Antibody substitutions against a Tsukamurella excisionase-family DNA-binding protein

A glycine in a short loop between helices was the most distinctive residue of this site, leaving a patch of backbone with no side chain to cover it. The target was an excisionase-family DNA binding domain-containing protein from Tsukamurella, and the binder was an antibody Fv. All structures and binding effects described here were computed, and none was measured.

Target sequence: MTTTQTNPSTTSDIDELRSRAAISIPRAGEILGISRANAYSLADRGELPSIALGGRRLVPTAALRAMLGVEA

Starting Fv: VH: EVQLQQSGTVLARPGASVKMSCKASGYTSTRFSTHWVKQRPGQGLEWIGTIVPVIGGISYNQKFKGKAKLTAVTSASTAYMEVSSLTNEDSAVYYCTRREIGSSASFDYWGQGTSVTVSS VL: DVLMTQTPLSLPVSLGDQASISCRSSQSLLDDDGNNYLEWYLQKPGQSPKLLIYKASNRASGVPDRFSGSGSGTDFTLKISRVEAEDLGVYYCFQIYDDPTFGGGTKLEIK

H: and L: mark the antibody's heavy and light chains, each numbered sequentially; unprefixed residues belong to the target. Each round was compared with the working design, the best so far, and its substitutions were discarded unless described as kept.

Round 1 combined H:p.Ser103Tyr, H:p.Ser104Gln, L:p.Asp31Trp and L:p.Tyr54Gln. Both CDR-H3 serines had hydrogen-bonded with Asp13, H:Ser104 also with Glu30, and L:Asp31 had formed a salt bridge with Arg36; framework L:Tyr54 had no steady partner. The variant was predicted to bind far worse. It had no reliable pose, perhaps because bulkier side chains disrupted those close polar pairings.

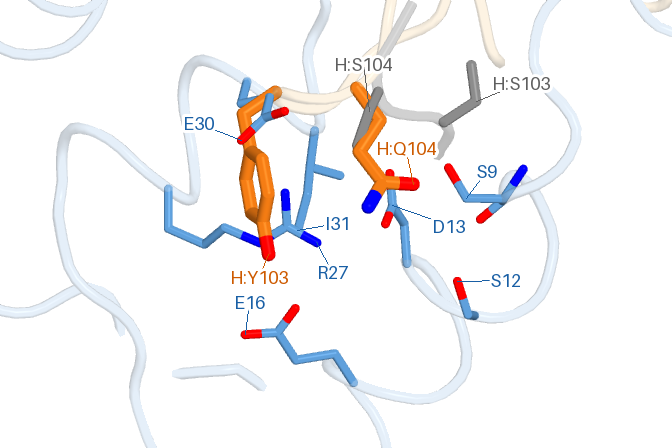
H:p.Ser103Tyr and H:p.Ser104Gln overlaid on the earlier pose near Asp13 and Glu30, with old side chains gray, new ones orange and target residues blue. Each close-up shows one of several predicted models, with close polar atoms joined by dashes; a bond that most other predictions lack is treated as absent in the text.

Round 2 paired H:p.Ser33Ala with H:p.Ile55Asn. The CDR-H1 serine had hydrogen-bonded to the Gly33 backbone, while the CDR-H2 isoleucine lay against Leu32 and Met67. Together they were predicted to destabilize the complex greatly. No dependable placement emerged, and a polar amide plausibly made a poor cover for that hydrophobic patch.

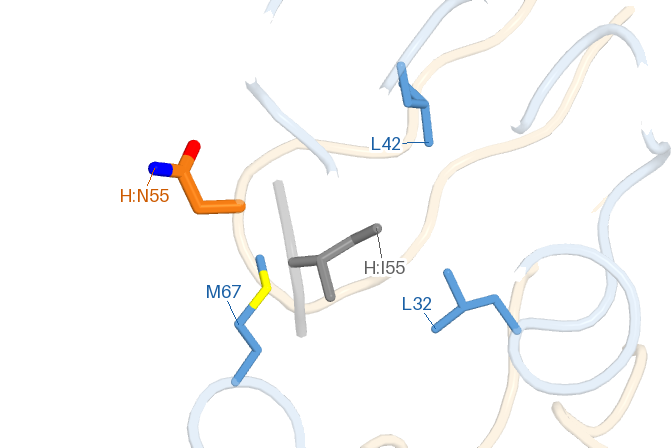
H:p.Ile55Asn overlaid on the earlier pose beside Leu32, Leu42 and Met67.

Round 3 tried H:p.Gly57Arg and L:p.Asp98Thr. The CDR-H2 glycine had grazed Leu42 and Glu47, and the CDR-L3 aspartate had brushed Ser35 and Ala37. Predicted binding was much worse, and the pose became uncertain. Arginine may have been too large for the glycine's space, despite the nearby acid.

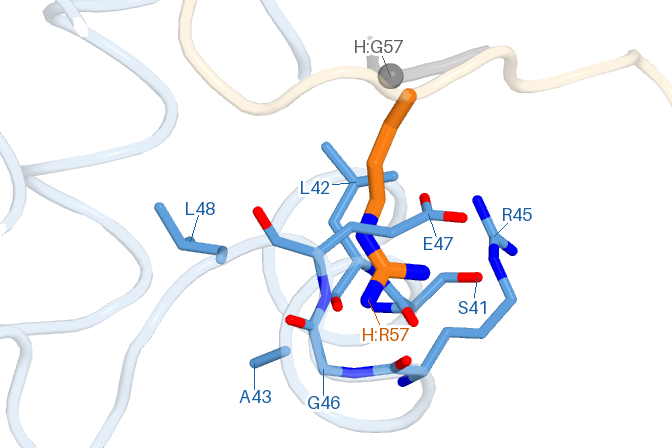
H:p.Gly57Arg overlaid on the earlier pose among Leu42, Arg45 and Glu47.

In round 4, H:p.Ile55Asn accompanied L:p.Ile96Thr. The heavy-chain isoleucine had covered Leu32 and Met67, and its CDR-L3 counterpart had rested on Ile34 and Ser35. This design was predicted to bind far worse and could not be placed reliably. Both changes reduced hydrophobic surface, but the recurrence of H:Asn55 made it the likelier cause.

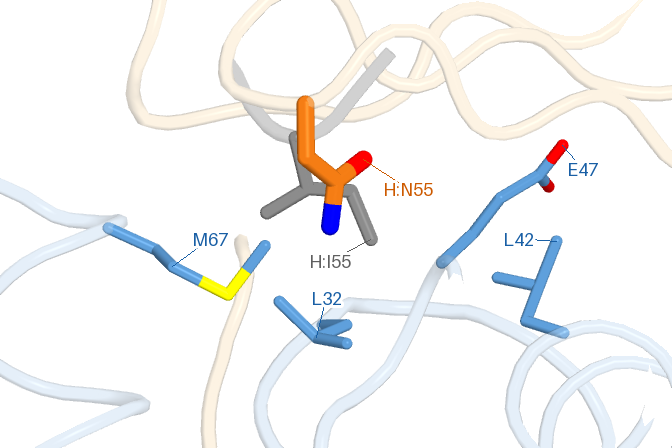
H:p.Ile55Asn on the earlier pose, with Leu32, Leu42, Glu47 and Met67.

Round 5 brought H:p.Ile55Asp, H:p.Gly57Ala, H:p.Arg99Trp and L:p.Tyr97Val. Besides the CDR-H2 contacts with Leu32, Met67 and Leu42, these involved H:Arg99, which lay over Gly33, and L:Tyr97, which packed against and hydrogen-bonded with Arg36. The set was predicted to destabilize the complex severely, leaving no trustworthy pose. A carboxylate against hydrophobic residues and an indole crowding the glycine were both possible costs.

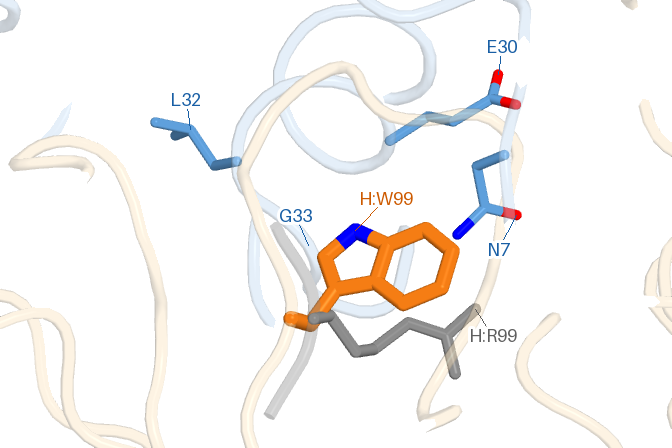
H:p.Arg99Trp overlaid on the earlier pose near Glu30, Leu32 and Gly33.

Round 6 combined H:p.Ser33Ala, H:p.Gly57Ala, L:p.Ile96Thr and L:p.Asp98Gly. H:Ser33 had bonded to Gly33, H:Gly57 had skimmed Leu42 and Glu47, L:Ile96 had rested on Ile34 and Ser35, and L:Asp98 had brushed Ser35 and Ala37. The variant was predicted to bind far better, and all four substitutions were kept in the new working design.

In a shifted pose, H:Ala33 packed on Gly33 and formed a main-chain hydrogen bond with Leu32, while H:Ala57 rested on Leu42. L:Thr96 lay against Ser35 and paired with the Arg36 backbone, and the L:Gly98 backbone bonded to Ser35. Nearby, L:Tyr97 gained a main-chain bond to Ala37 and L:Asp99 a hydrogen bond to Asn38. L:Tyr37 exchanged its Glu30 bond for packing on Arg36, and H:Ser103 lost its hold on Thr10 and Asp13. Small side chains probably let the backbones approach more closely, although no substitution could be credited alone. The presence of H:Ala33 and L:Thr96 here also strengthened the case against H:Asn55 in rounds 2 and 4.

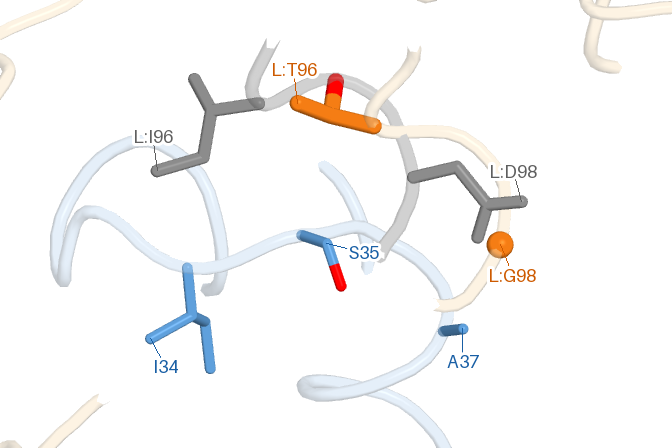
L:p.Ile96Thr and L:p.Asp98Gly beside Ile34, Ser35 and Ala37.

Round 7 made H:p.Ser29Phe and H:p.Thr34Met at CDR-H1 positions without steady target contacts. The pair was predicted to destabilize the complex greatly. Neither new residue engaged the target, but H:Arg31 stopped packing on Leu68, suggesting an indirect effect through the loop's shape.

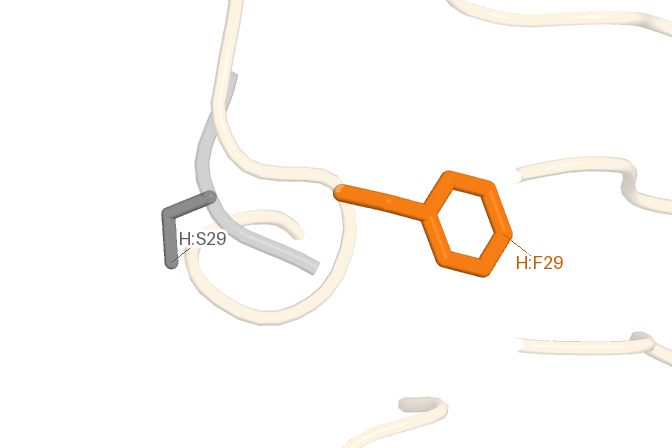
H:p.Ser29Phe, with the old binder overlaid on the new pose and no target residue close enough to draw.

Round 8 joined H:p.Phe32Tyr to H:p.Ile55Asn. The CDR-H1 phenylalanine had leaned on Thr10, and the isoleucine on Met67. Much worse binding was predicted, with no settled pose. Both substitutions put polar groups on nonpolar side chains, and either could have been responsible.

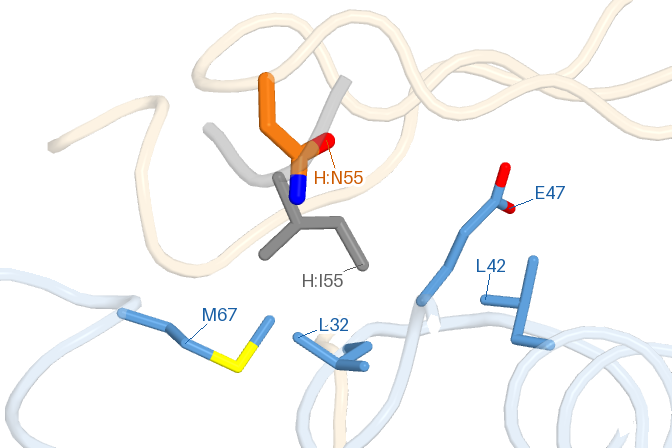
H:p.Ile55Asn overlaid on the earlier pose near Leu32, Leu42 and Met67.

Round 9 introduced H:p.Phe32Tyr, H:p.Ile55Asp, H:p.Arg99Tyr and L:p.Thr96Gly. The heavy-chain residues had met Thr10, Met67 and, lightly, Gly33; the threonine had engaged Ser35 and the Arg36 backbone. The design was predicted to bind far worse and lacked a credible pose. Glycine could still have made the backbone bond, but it removed side-chain packing and may have loosened CDR-L3, adding to the likely cost of H:Asp55.

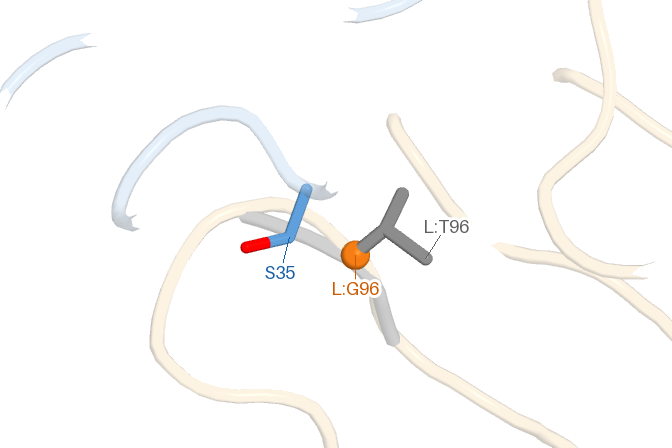
L:p.Thr96Gly overlaid on the earlier pose beside Ser35.

Round 10 tested H:p.Ile58Trp, H:p.Gly102Trp, H:p.Tyr109His and L:p.Tyr97Trp. H:Ile58 had grazed Arg45, H:Gly102 had grazed Asp13 and Arg27, H:Tyr109 had bonded to Asn7, and L:Tyr97 had held Arg36 and Ala37. These were predicted to destabilize the complex severely. No placement was convincing, possibly because the tryptophans overfilled the interface, particularly where CDR-H3 had carried a glycine.

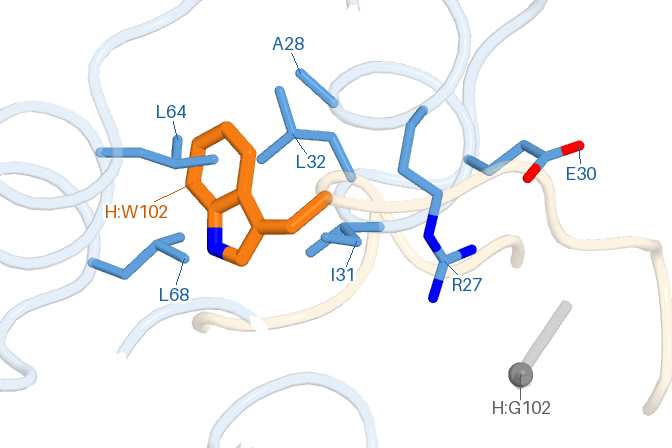
H:p.Gly102Trp overlaid on the earlier pose among Arg27, Ile31, Leu32 and Leu68.

Round 11 comprised H:p.Val52Ile, H:p.Ile55Asp, H:p.Glu100Tyr and H:p.Ala105Glu. The valine had lightly touched Leu32 and Ile34, the isoleucine had covered Met67, the glutamate had skimmed Asn7, and the alanine had no steady partner. Predicted binding was again far worse, with the pose unresolved. Placing a charge against Met67 was a recurring suspect.

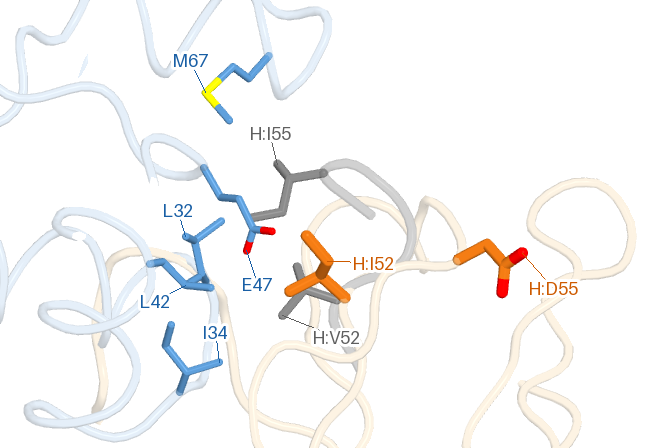
H:p.Val52Ile and H:p.Ile55Asp overlaid on the earlier pose near Leu32, Ile34 and Met67.

Round 12 made H:p.Ser29Val, H:p.Phe32Asp, H:p.Ile58Leu and L:p.Asp33Glu. H:Ser29 had no steady partner, H:Phe32 had leaned on Thr10, and H:Ile58 and L:Asp33 had brushed Arg45 and Pro26, respectively. The variant was predicted to bind worse. H:Val29 and H:Asp32 made no steady contacts, H:Leu58 still brushed Arg45, and L:Glu33 grazed Ser24. Losing the Thr10 packing, along with the salt bridge between L:Asp31 and Arg36, may have explained the decline.

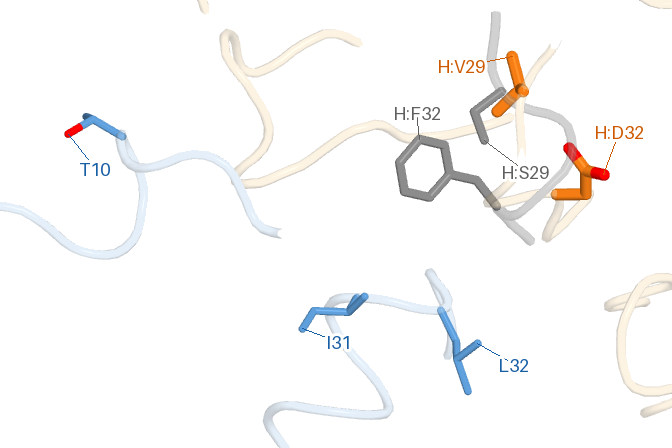
H:p.Phe32Asp and H:p.Ser29Val with Thr10, Ile31 and Leu32.

Round 13 paired H:p.Thr34Met with H:p.Val52Ile. The threonine had made no steady contact, and the CDR-H2 valine had only just reached Leu32 and Ile34. The pair was predicted to stabilize the complex, and both were kept in the working design. As the pose shifted, H:Ile52 packed on Ile34, H:Val54 left Leu68, and H:Met34 made no steady target contact. Isoleucine's extra carbon plausibly filled a hydrophobic gap, though methionine could have helped indirectly. In hindsight, H:Phe29 looked the likelier problem in round 7.

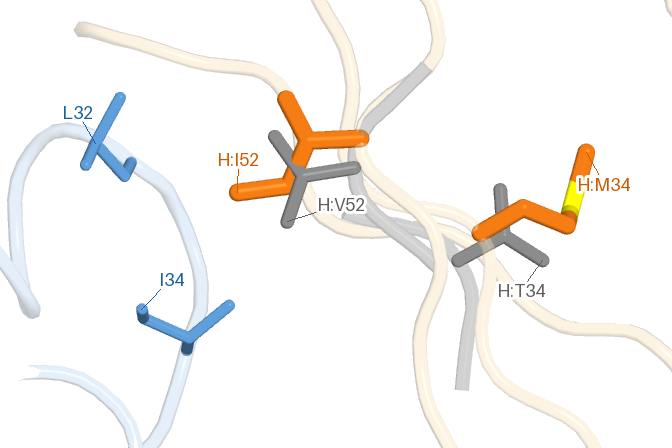
H:p.Val52Ile and H:p.Thr34Met with Leu32 and Ile34.

Round 14 tried H:p.Arg31Leu, H:p.Ser59Gly, L:p.Asp31Pro and L:p.Asp99Val. H:Arg31 had bonded to the backbones of Leu68 and Gly69, H:Ser59 and L:Asp99 had met Asn38, and L:Asp31 no longer had a steady partner. The result was predicted to bind much worse, without a reliable pose. Leucine and valine side chains cannot hydrogen-bond, so anchors in separate parts of the site were probably lost.

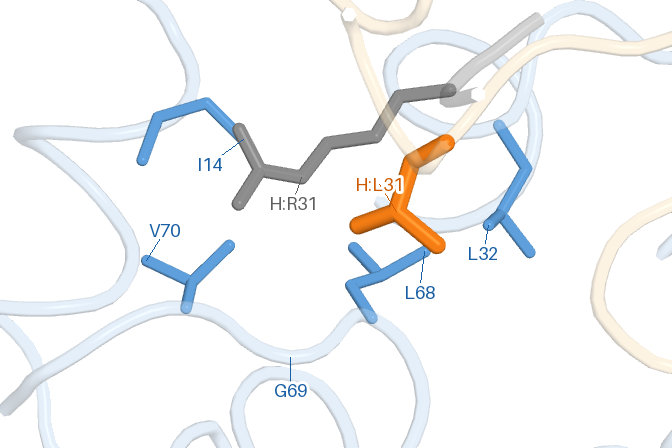
H:p.Arg31Leu overlaid on the earlier pose near Leu68, Gly69 and Val70.

Round 15 combined H:p.Phe32Tyr, H:p.Ile58Thr, L:p.Asn35Thr and L:p.Thr96Gly. H:Phe32 and L:Asn35 had no steady contacts at this stage, the H:Ile58 backbone had bonded to Arg45, and L:Thr96 had engaged Ser35 and Arg36. The combination was predicted to destabilize the complex greatly, and its placement was uncertain. It shared H:Tyr32 and L:Gly96 with round 9, casting suspicion on both without separating them.

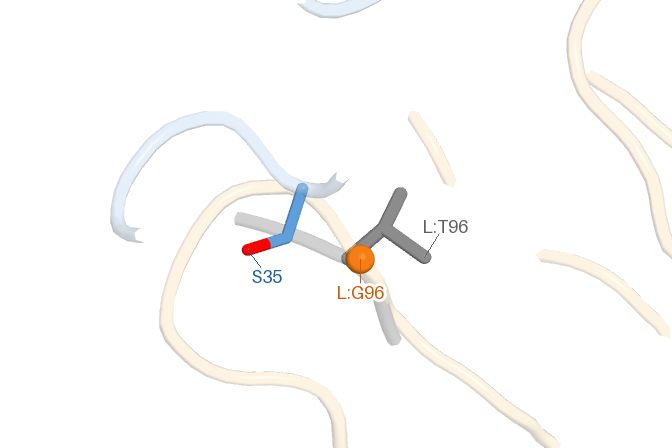
L:p.Thr96Gly on the earlier pose, with Ser35.

Round 16 introduced H:p.His35Phe, H:p.Ser103Asn, L:p.Thr96Asn and L:p.Gly98Ser. The CDR-H1 histidine had bonded to the Gly33 backbone, the serine had grazed Asp13, and the light-chain pair had held Ser35 and Arg36. Far worse binding was predicted. L:Asn96 and L:Ser98 preserved their contacts, with L:Asn96 adding a bond to the Ser35 backbone, and H:Asn103 skimmed Ser9 and Asp13. H:Phe35 packed on Gly33 but could not hydrogen-bond, and H:Ala33 and H:Arg99 lost their packing there. Disruption around the glycine was therefore the likeliest explanation.

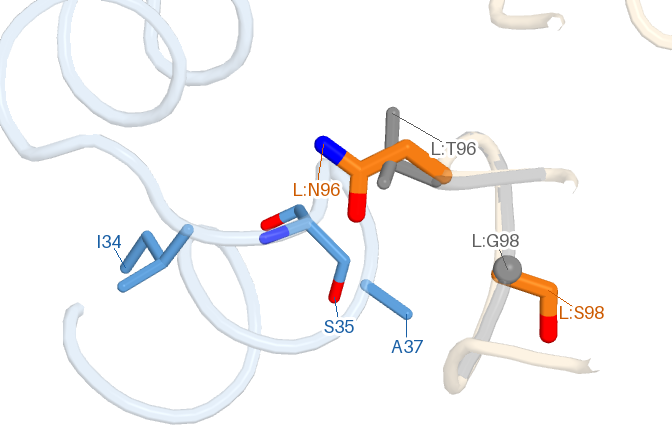
L:p.Thr96Asn and L:p.Gly98Ser beside Ile34, Ser35 and Ala37.

Round 17 applied H:p.Phe32Tyr and H:p.Ile55Asn to the updated working design, where the phenylalanine lacked a steady partner and the isoleucine still covered Met67. As in round 8, the pair was predicted to bind far worse and yielded no dependable pose. Lost hydrophobic cover remained a plausible reason, though tyrosine could also have disturbed CDR-H1.

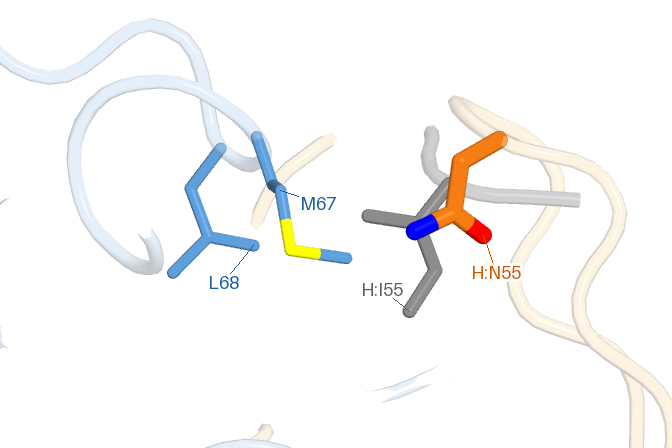
H:p.Ile55Asn overlaid on the earlier pose beside Met67 and Leu68.

The best design overall came from round 13 and carried H:p.Ser33Ala, H:p.Thr34Met, H:p.Val52Ile, H:p.Gly57Ala, L:p.Ile96Thr and L:p.Asp98Gly. It was predicted to bind far better than the starting Fv, with a confidently modelled interface.

Final Fv: VH: EVQLQQSGTVLARPGASVKMSCKASGYTSTRFAMHWVKQRPGQGLEWIGTIIPVIGAISYNQKFKGKAKLTAVTSASTAYMEVSSLTNEDSAVYYCTRREIGSSASFDYWGQGTSVTVSS VL: DVLMTQTPLSLPVSLGDQASISCRSSQSLLDDDGNNYLEWYLQKPGQSPKLLIYKASNRASGVPDRFSGSGSGTDFTLKISRVEAEDLGVYYCFQTYGDPTFGGGTKLEIK

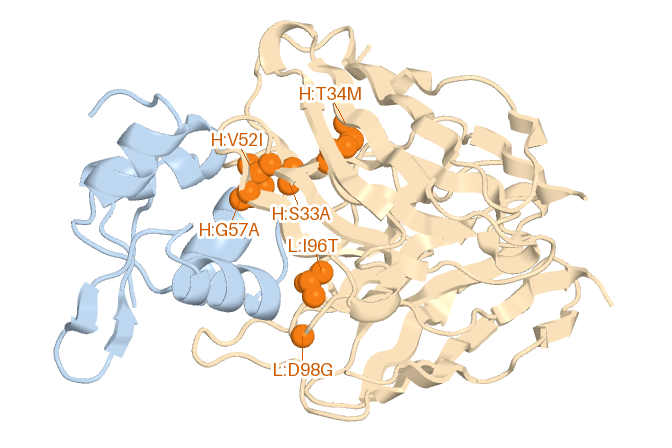
The whole final complex, with the target pale blue, the binder pale orange and side chains differing from the start as orange spheres.

The predictions favored a close fit to the target backbone from Ile31 to Ala37. At Gly33, that meant a small H:Ala33, packing from H:Arg99 and a hydrogen bond from H:His35. Along Ser35 to Ala37, they favored compact L:Thr96 and L:Gly98, with L:Tyr97 and L:Tyr37 against Arg36. The hydrophobic surface was best served by aliphatic side chains: H:Ile52 on Ile34, H:Ile55 on Met67, H:Ala57 on Leu42, and H:Ile101 on Ile31, Leu32 and Leu68. The best design also retained polar anchors from H:Arg31 to the Leu68 and Gly69 backbones, L:Asp99 to Asn38 and L:Lys55 to Glu30.

Because no substitution was tested alone, the cautions remained inferences. The most consistent was to avoid asparagine or aspartate in place of H:Ile55. The predictions also disfavored variants with bulky replacements for H:Gly57 or H:Gly102, aromatic replacements for H:Arg99, tyrosine in place of H:Phe32, glycine in place of L:Thr96, or no hydrogen-bonding side chain at H:35 to meet Gly33.